# Side-chain swaps in a minibinder against a Sphingomonadales lytic transglycosylase domain-containing protein

The target was a lytic transglycosylase domain-containing protein from Sphingomonadales.

Target sequence: MIAATALLSLGTSFSAEAAAYLFWRPPVFTGTPVKGDEPGLGLPMPKATAKETAAHLLWNMRAGLNVAALQCQFAPALMTVRNYNEILRQHGEELNGAYQSISGYFKRTGGKAWQTALDQYTTRTYNGFSTLYAQMGFCETAGSIGRDALDRRKGDLHTTAETRMREFRNSLVPAGDGLYALRLSYIQTNMQLPSLDAKCWDKKDRLRKACGGTA

Starting minibinder sequence: DMSEKDLDYLYSKGEKARKIIKEEGYPISKELAIILHEIFDVAYDYYGGDEFAALMTIYNLIN

Predicted structure:
Amino acid sequence: MIAATALLSLGTSFSAEAAAYLFWRPPVFTGTPVKGDEPGLGLPMPKATAKETAAHLLWNMRAGLNVAALQCQFAPALMTVRNYNEILRQHGEELNGAYQSISGYFKRTGGKAWQTALDQYTTRTYNGFSTLYAQMGFCETAGSIGRDALDRRKGDLHTTAETRMREFRNSLVPAGDGLYALRLSYIQTNMQLPSLDAKCWDKKDRLRKACGGTA
Amino acid sequence: DMSEKDLDYLYSKGEKARKIIKEEGYPISKELAIILHEIFDVAYDYYGGDEFAALMTIYNLIN
């Protein structure tokens, strides 16, 4: 029995814990890529074509980023307003094409009342992102998704929607109230900027363990 | 509202930080630490000394 060993293999845990300590991480909302025809990613669209479901997915992402631009201004460093406006400018043709596909769906399926159905769809889609709770998680996620979207070339915005929409929808769940209180406490006790004191840097300009070995 | 100049600055520094993290990993370099402090200073001042908001700004820019 090893009774006196205070050397509890701290070396092995420090690598992973140092990264987590330096950069606090929120709850994971991420999920697998989506195709747009999956329940829960937006309003049902019975008899939609594959093109129409892809447009539906992209339009839902645009609606969510629009809501974030309006509701996340308390945290302007998330850049939700600027990102949204820039996405509209950089990806306007693709977004317009998605709207035209959705409009065509309702013209084909909605009969005489197709415009009312389209108006209800757009309003309900927008309202599906408007929630009073879990706002911090939603706003953080929207900021990250907006950055991804701005990195896409013209014609490739749909890739962001396909890879990130499950995450975006997951961020609307009110799982974050207790987690945000926990995150705030964790950051206040466990996250630190690395010191710029010359004593903290080795000859290769790497942070010494004594100044943030767990970070 | 944060100025467009400040937002451009933060976005540019975030891109640079992400590249360094991807290429160099841990333990972090002094160059990365300087960039993180530059981001923090702008965000901390904007948020009126809210360390949590400033650290969340760093987190969102580098992840």

All structures and changes in binding described here were predicted by computation, and none was observed experimentally.

## Trial 1: N60K

Swapping N to K at position 60, in the binder's third helix, left predicted affinity about the same. Neither version could be placed reliably on the target, so there were no contacts against which to judge the added positive charge. The starting design remained the reference.

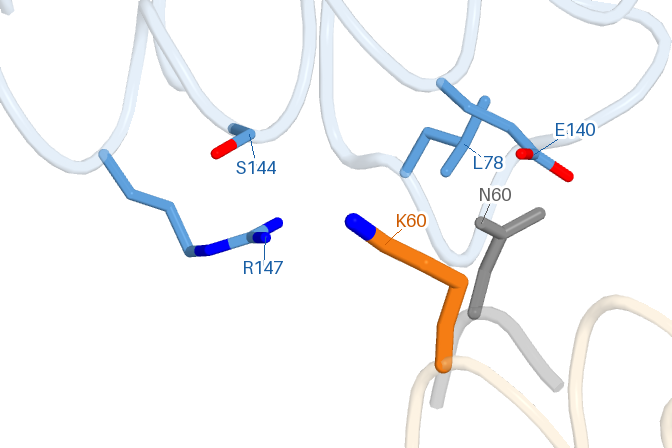
N60K is shown with target L78, E140, S144 and R147, with the old side chain in gray, the new one in orange and target residues in blue. Only one of the repeated predictions is pictured each time, with dashes for its possible hydrogen bonds; a bond that most other predictions lack is treated as absent in the text.

## Trial 2: F52K

With F to K at position 52, also in helix 3, the design ranked higher. The model now settled on a binding arrangement, in which K52 lay against target Q188. Lysine offers a flexible stalk and a charged tip, which may suit this polar neighbour better than a wholly nonpolar ring. The variant became the reference.

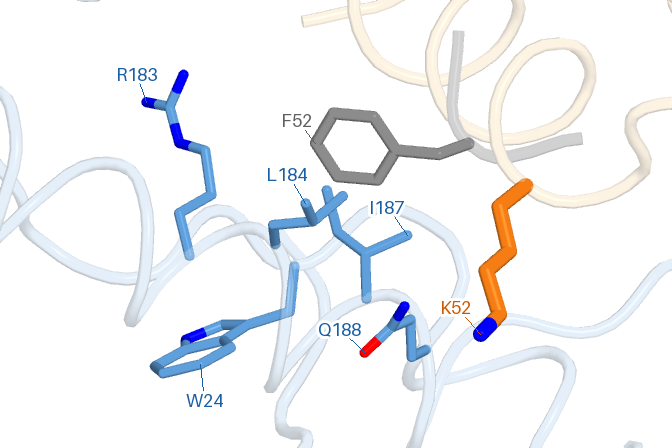
F52K is shown with target W24, R183, L184, I187 and Q188.

## Trial 3: G25Q and Y59E

Changing G to Q at position 25 and Y to E at position 59 lowered predicted affinity sharply, and the binder's placement became uncertain. In the reference, the loop residue G25 only grazed target R206, whereas Y59 in helix 3 rested against target P26, R183, I187 and M191. A charged glutamate would be a poor substitute for a ring on that largely nonpolar patch, although losing glycine could also have strained the loop. Neither swap was kept.

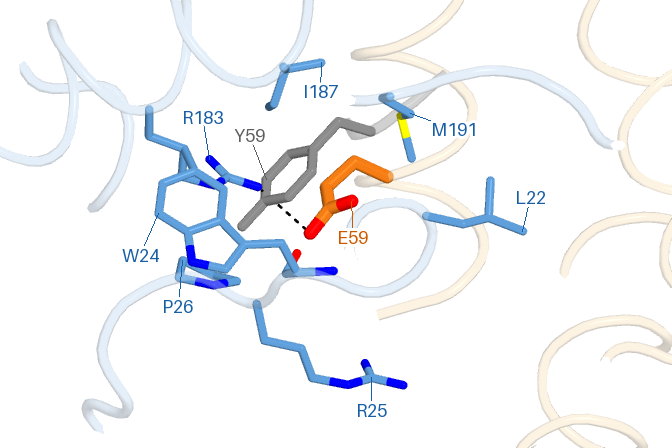
Y59E is shown with target residues including P26, R183, I187 and M191.

## Trial 4: L61Y

A single swap in helix 3, L to Y at position 61, ranked far lower and was discarded. L61 had made a hydrophobic contact with target M79, while the tyrosine variant had no dependable placement. The site may have had too little room for a larger, rigid ring with a polar hydroxyl.

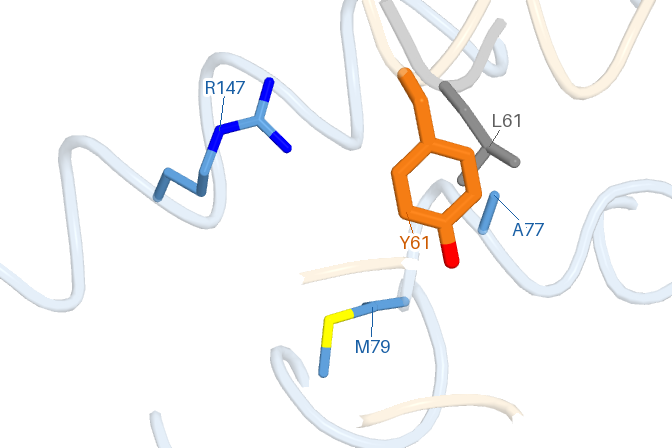
L61Y is shown with target A77, M79 and R147.

## Trial 5: L36I

The swap of L to I at position 36, in helix 2, underperformed by a wide margin in silico. L36 had nestled against target F23 and P194, and with isoleucine the model no longer resolved a clear complex. The two side chains are alike in size and hydrophobicity, so shape was the likelier cause: isoleucine branches nearer the backbone and fits helices less readily. The reference kept L36.

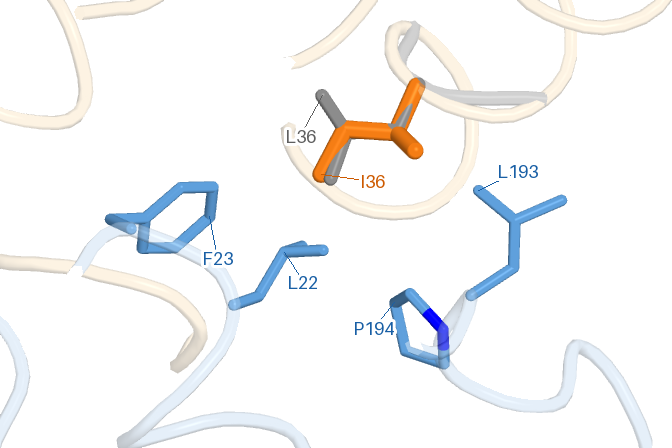
L36I, overlaid on the earlier design's pose, is shown with target L22, F23, L193 and P194.

## Trial 6: Y11F and K22R

Predicted affinity rose sharply with two swaps in helix 1, Y to F at position 11 and K to R at position 22. Y11 had contacted target M79 and R82; F11 kept these and also reached N83, E86 and L150. K22 had only brushed target D151, whereas R22 lay against it and formed a salt bridge. Elsewhere, binder R18 gained a salt bridge to D151, and binder L7 met target R82.

Removing the hydroxyl may have let the ring settle more closely, while arginine's broad charged group is well suited to pairing with aspartate. The contributions could not be separated, and both swaps entered the reference.

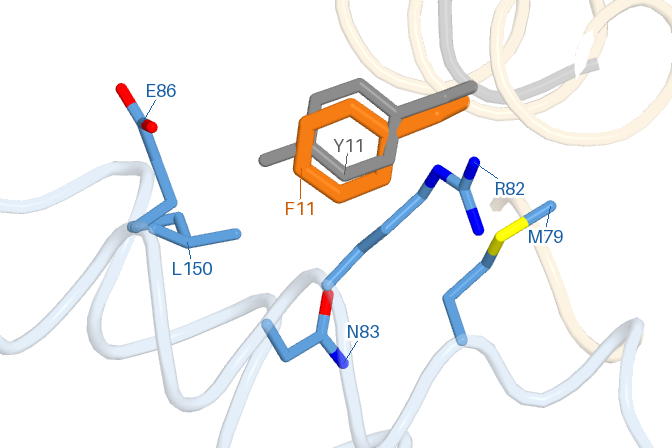
Y11F is shown with target M79, R82, N83, E86 and L150.

## Trial 7: E4D, I28A and F40M

The combination of E to D at position 4, I to A at position 28 and F to M at position 40 ranked far lower, with no reliable placement. In the reference, E4 in helix 1 formed a salt bridge and a backbone hydrogen bond with target R82. The loop residue I28 contacted target F23 and P194 and paired its backbone with that of L207, while F40 in helix 2 lay against target L193.

Aspartate shortens the acid's reach, alanine removes most of a hydrophobic side chain, and methionine replaces a ring with a flexible chain. Any of these could have contributed, and none was retained.

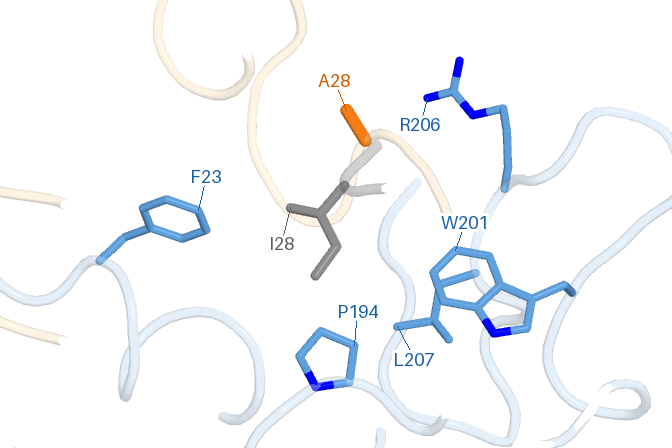
I28A is shown with target F23, P194, W201, R206 and L207.

## Trial 8: N63L

Replacing the last binder residue, N to L at position 63, caused a large fall in predicted affinity and left the complex ill-defined. N63 had made a backbone hydrogen bond to target S144. Leucine could in principle make the same bond, so that contact did not explain the result, though a polar side chain may be preferable at the chain end. The swap was dropped.

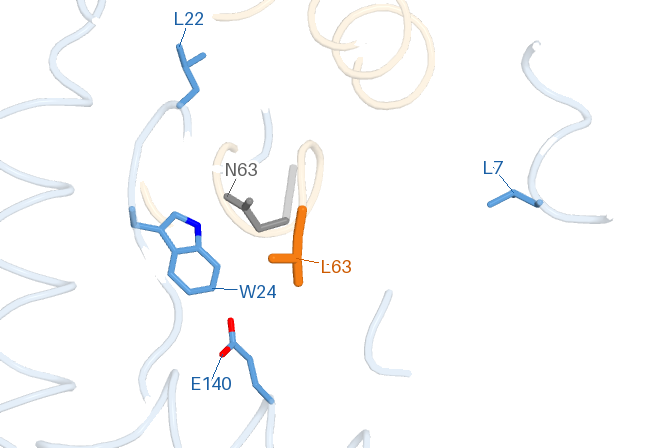
N63L is shown with target L7, L22, W24 and E140.

## Trial 9: R22K, K52F and I62V

A variant carrying R to K at position 22, K to F at position 52 and I to V at position 62 strongly underperformed the reference in silico. No trustworthy binding arrangement emerged. The first two swaps restored starting residues where R22 had bridged to target D151 and K52 had touched target Q188. The third shortened a helix 3 side chain that met target L22 and F23. The loss was consistent with trials 2 and 6 but could not be assigned to one swap, and the reference stood.

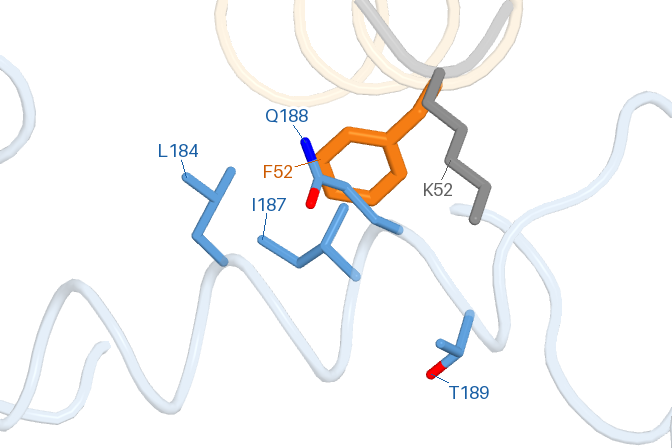
K52F, overlaid on the earlier design's pose, is shown with target L184, I187, Q188 and T189.

## Trial 10: R22L, F40L and Y59F

Together, R to L at position 22, F to L at position 40 and Y to F at position 59 ranked far lower and could not be positioned with confidence. Leucine at 22 could not form the salt bridge to target D151, and leucine at 40 offered less surface to target L193. F59 retained the ring that had contacted target I187 and M191 but lacked the hydroxyl. The lost charge was a plausible cause, though it was not tested alone. All three swaps were set aside.

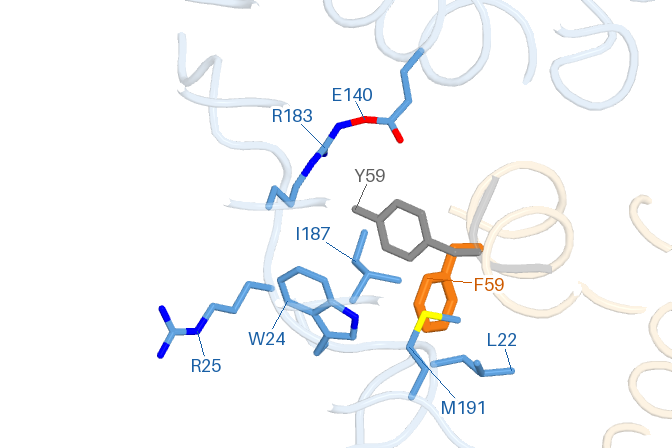
Y59F, overlaid on the earlier design's pose, is shown with target residues including R183, I187 and M191.

## Trial 11: E4G, I34V and F40M

Predicted affinity fell steeply with E to G at position 4, I to V at position 34 and F to M at position 40. The binder's position was again unresolved. Glycine removed the acid that had paired with target R82 and may have loosened helix 1. I34 in helix 2 had only skimmed target L196, whereas F40 had rested on target L193. As in trial 7, positions 4 and 40 changed together, leaving their separate importance unknown. The reference was unchanged.

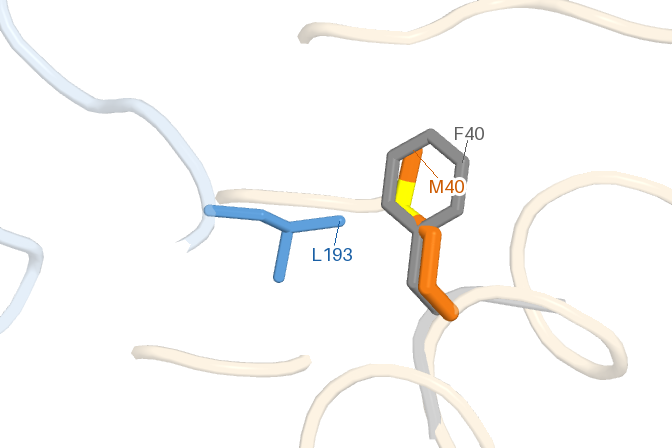
F40M, overlaid on the earlier design's pose, is shown with target L193.

## Trial 12: E15Q, I34T and M56Y

The design with E to Q at position 15, I to T at position 34 and M to Y at position 56 outperformed the reference in silico. In helix 3, M56 had contacted target Y180, L184 and I187. Y56 preserved those contacts, extended to M136, E140 and R183, and hydrogen-bonded to E140. Binder T57 also gained contact with target A77, and binder I58 with target M191.

The other swaps were peripheral. Q15 in helix 1 grazed target Q90, where E15 had no consistent partner, and T34 touched target L196 as lightly as I34 had. Tyrosine, with a ring for the nonpolar surface and a hydroxyl for the acid, seemed the likeliest contributor, but it was not isolated. All three swaps were carried forward.

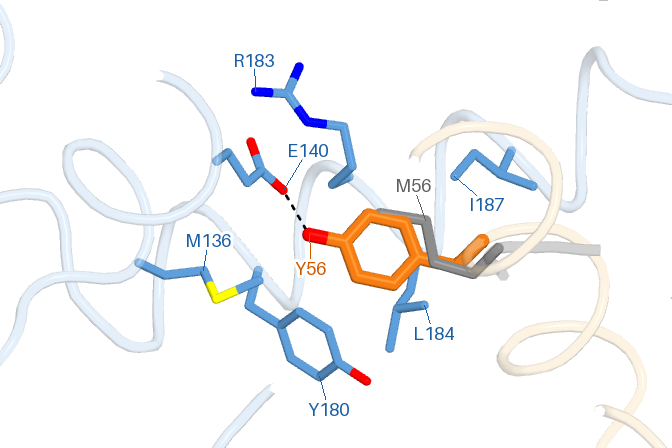
M56Y is shown with target M136, E140, Y180, R183, L184 and I187.

## Trial 13: K16E, L36K and N60K

Swapping K to E at position 16, L to K at position 36 and N to K at position 60 produced a design that ranked lower. Position 16 in helix 1 had no lasting target contact in either form. L36 had lightly touched target L22, L193 and P194, while K36 grazed Q192 and L193. K60 kept the backbone hydrogen bond to target R147 and gained a salt bridge to E140, but lost the contact N60 had made with L78.

The binder shifted, and its Y47 gained a hydrogen bond to target Y21. However, binder L7, I28 and K52 lost contact with target P76, F23 and Q188, respectively. The new polar bonds apparently did not compensate, and the swaps were not kept.

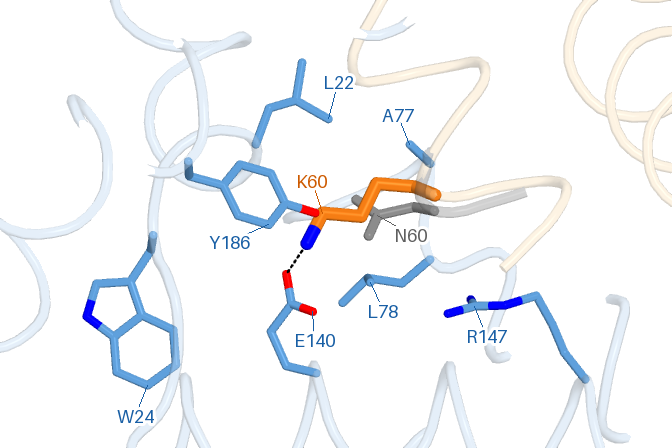
N60K is shown with target residues including L78, E140 and R147.

## Trial 14: A43L and A53R

The ranking was essentially unchanged by A to L at position 43 and A to R at position 53. These positions, in helices 2 and 3, made no persistent target contact before or after, which probably explained their tolerance of larger side chains. Binder Y56, T57 and Y59 lost contact with target M136, A77 and R183, respectively, at no evident cost. The reference retained both alanines.

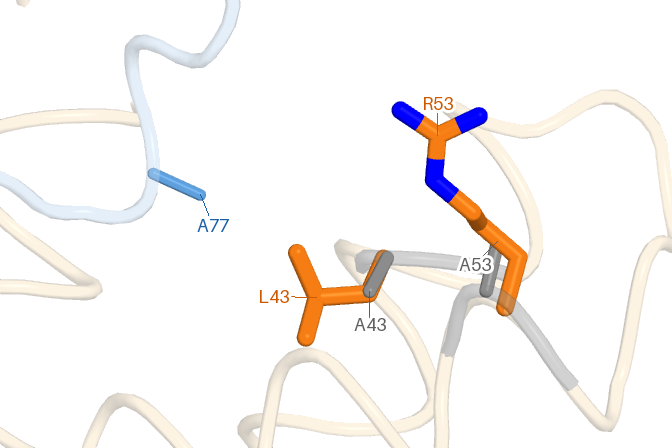
A43L and A53R are shown with target A77.

## Trial 15: G14T, L36K and N60K

With G to T at position 14, L to K at position 36 and N to K at position 60, predicted affinity fell. T14 in helix 1 reached target M79, which glycine had not consistently done. K36 retained only a glancing contact with target L193, and K60 kept the backbone bond to target R147 but lost L78. The binder shifted again, separating its L7, I28 and K52 from target M79, F23 and Q188, respectively.

The lysine pair shared with trial 13 was the likely liability, perhaps because it put charge beside nonpolar target residues. N60K alone had been neutral, but only in a design with no defined placement, so the loss could not be pinned on L36K. None of the swaps was adopted.

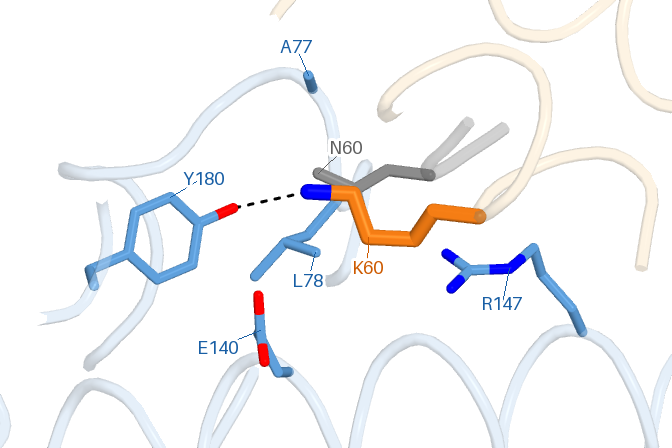
N60K is shown with target A77, L78, E140, R147 and Y180.

## The final design

The best design was the one from trial 12, carrying Y11F, E15Q, K22R, I34T, F52K and M56Y. It ranked far higher than the start and had a confidently predicted interface.

Final sequence: DMSEKDLDYLFSKGQKARKIIREEGYPISKELATILHEIFDVAYDYYGGDEKAALYTIYNLIN

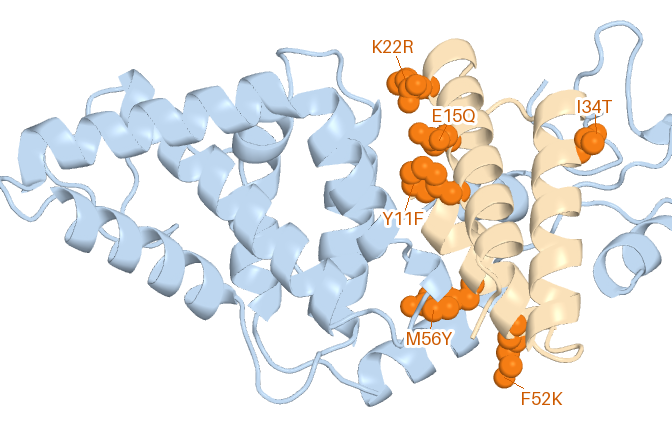
The final complex is shown with the target in pale blue, the binder in pale orange and the side chains that differ from the start as orange spheres.

## What the predictions favored for this target

The predictions favored hydrophobic contacts supported by well-placed charges. In binder helix 1, L7, L10 and F11 gathered around target M79, acidic E4 and D8 paired with target R82, and R18 and R22 paired with target D151. Binder I28 and K30 made backbone bonds to target L207 and D205, while A33, H37 and F40 covered the target loop around L193 and P194.

In helix 3, the favored residues were lysine at 52 beside target Q188, tyrosine at 56 reaching target E140, and tyrosine at 59 against target I187 and M191. Binder L55, I58, L61 and I62 added aliphatic contacts. Support for F11, R22, Y56 and Y59 came from combined swaps and was less direct than that for K52.

The clearest changes to avoid were isoleucine at 36, tyrosine at 61 and leucine at 63, each strongly disfavored alone. Lysines at both 36 and 60 were also disfavored, as were combinations that altered E4, R22, F40 or Y59 of the established interface. Enlarging the side chains at 43 and 53, which did not engage the target, brought no predicted benefit.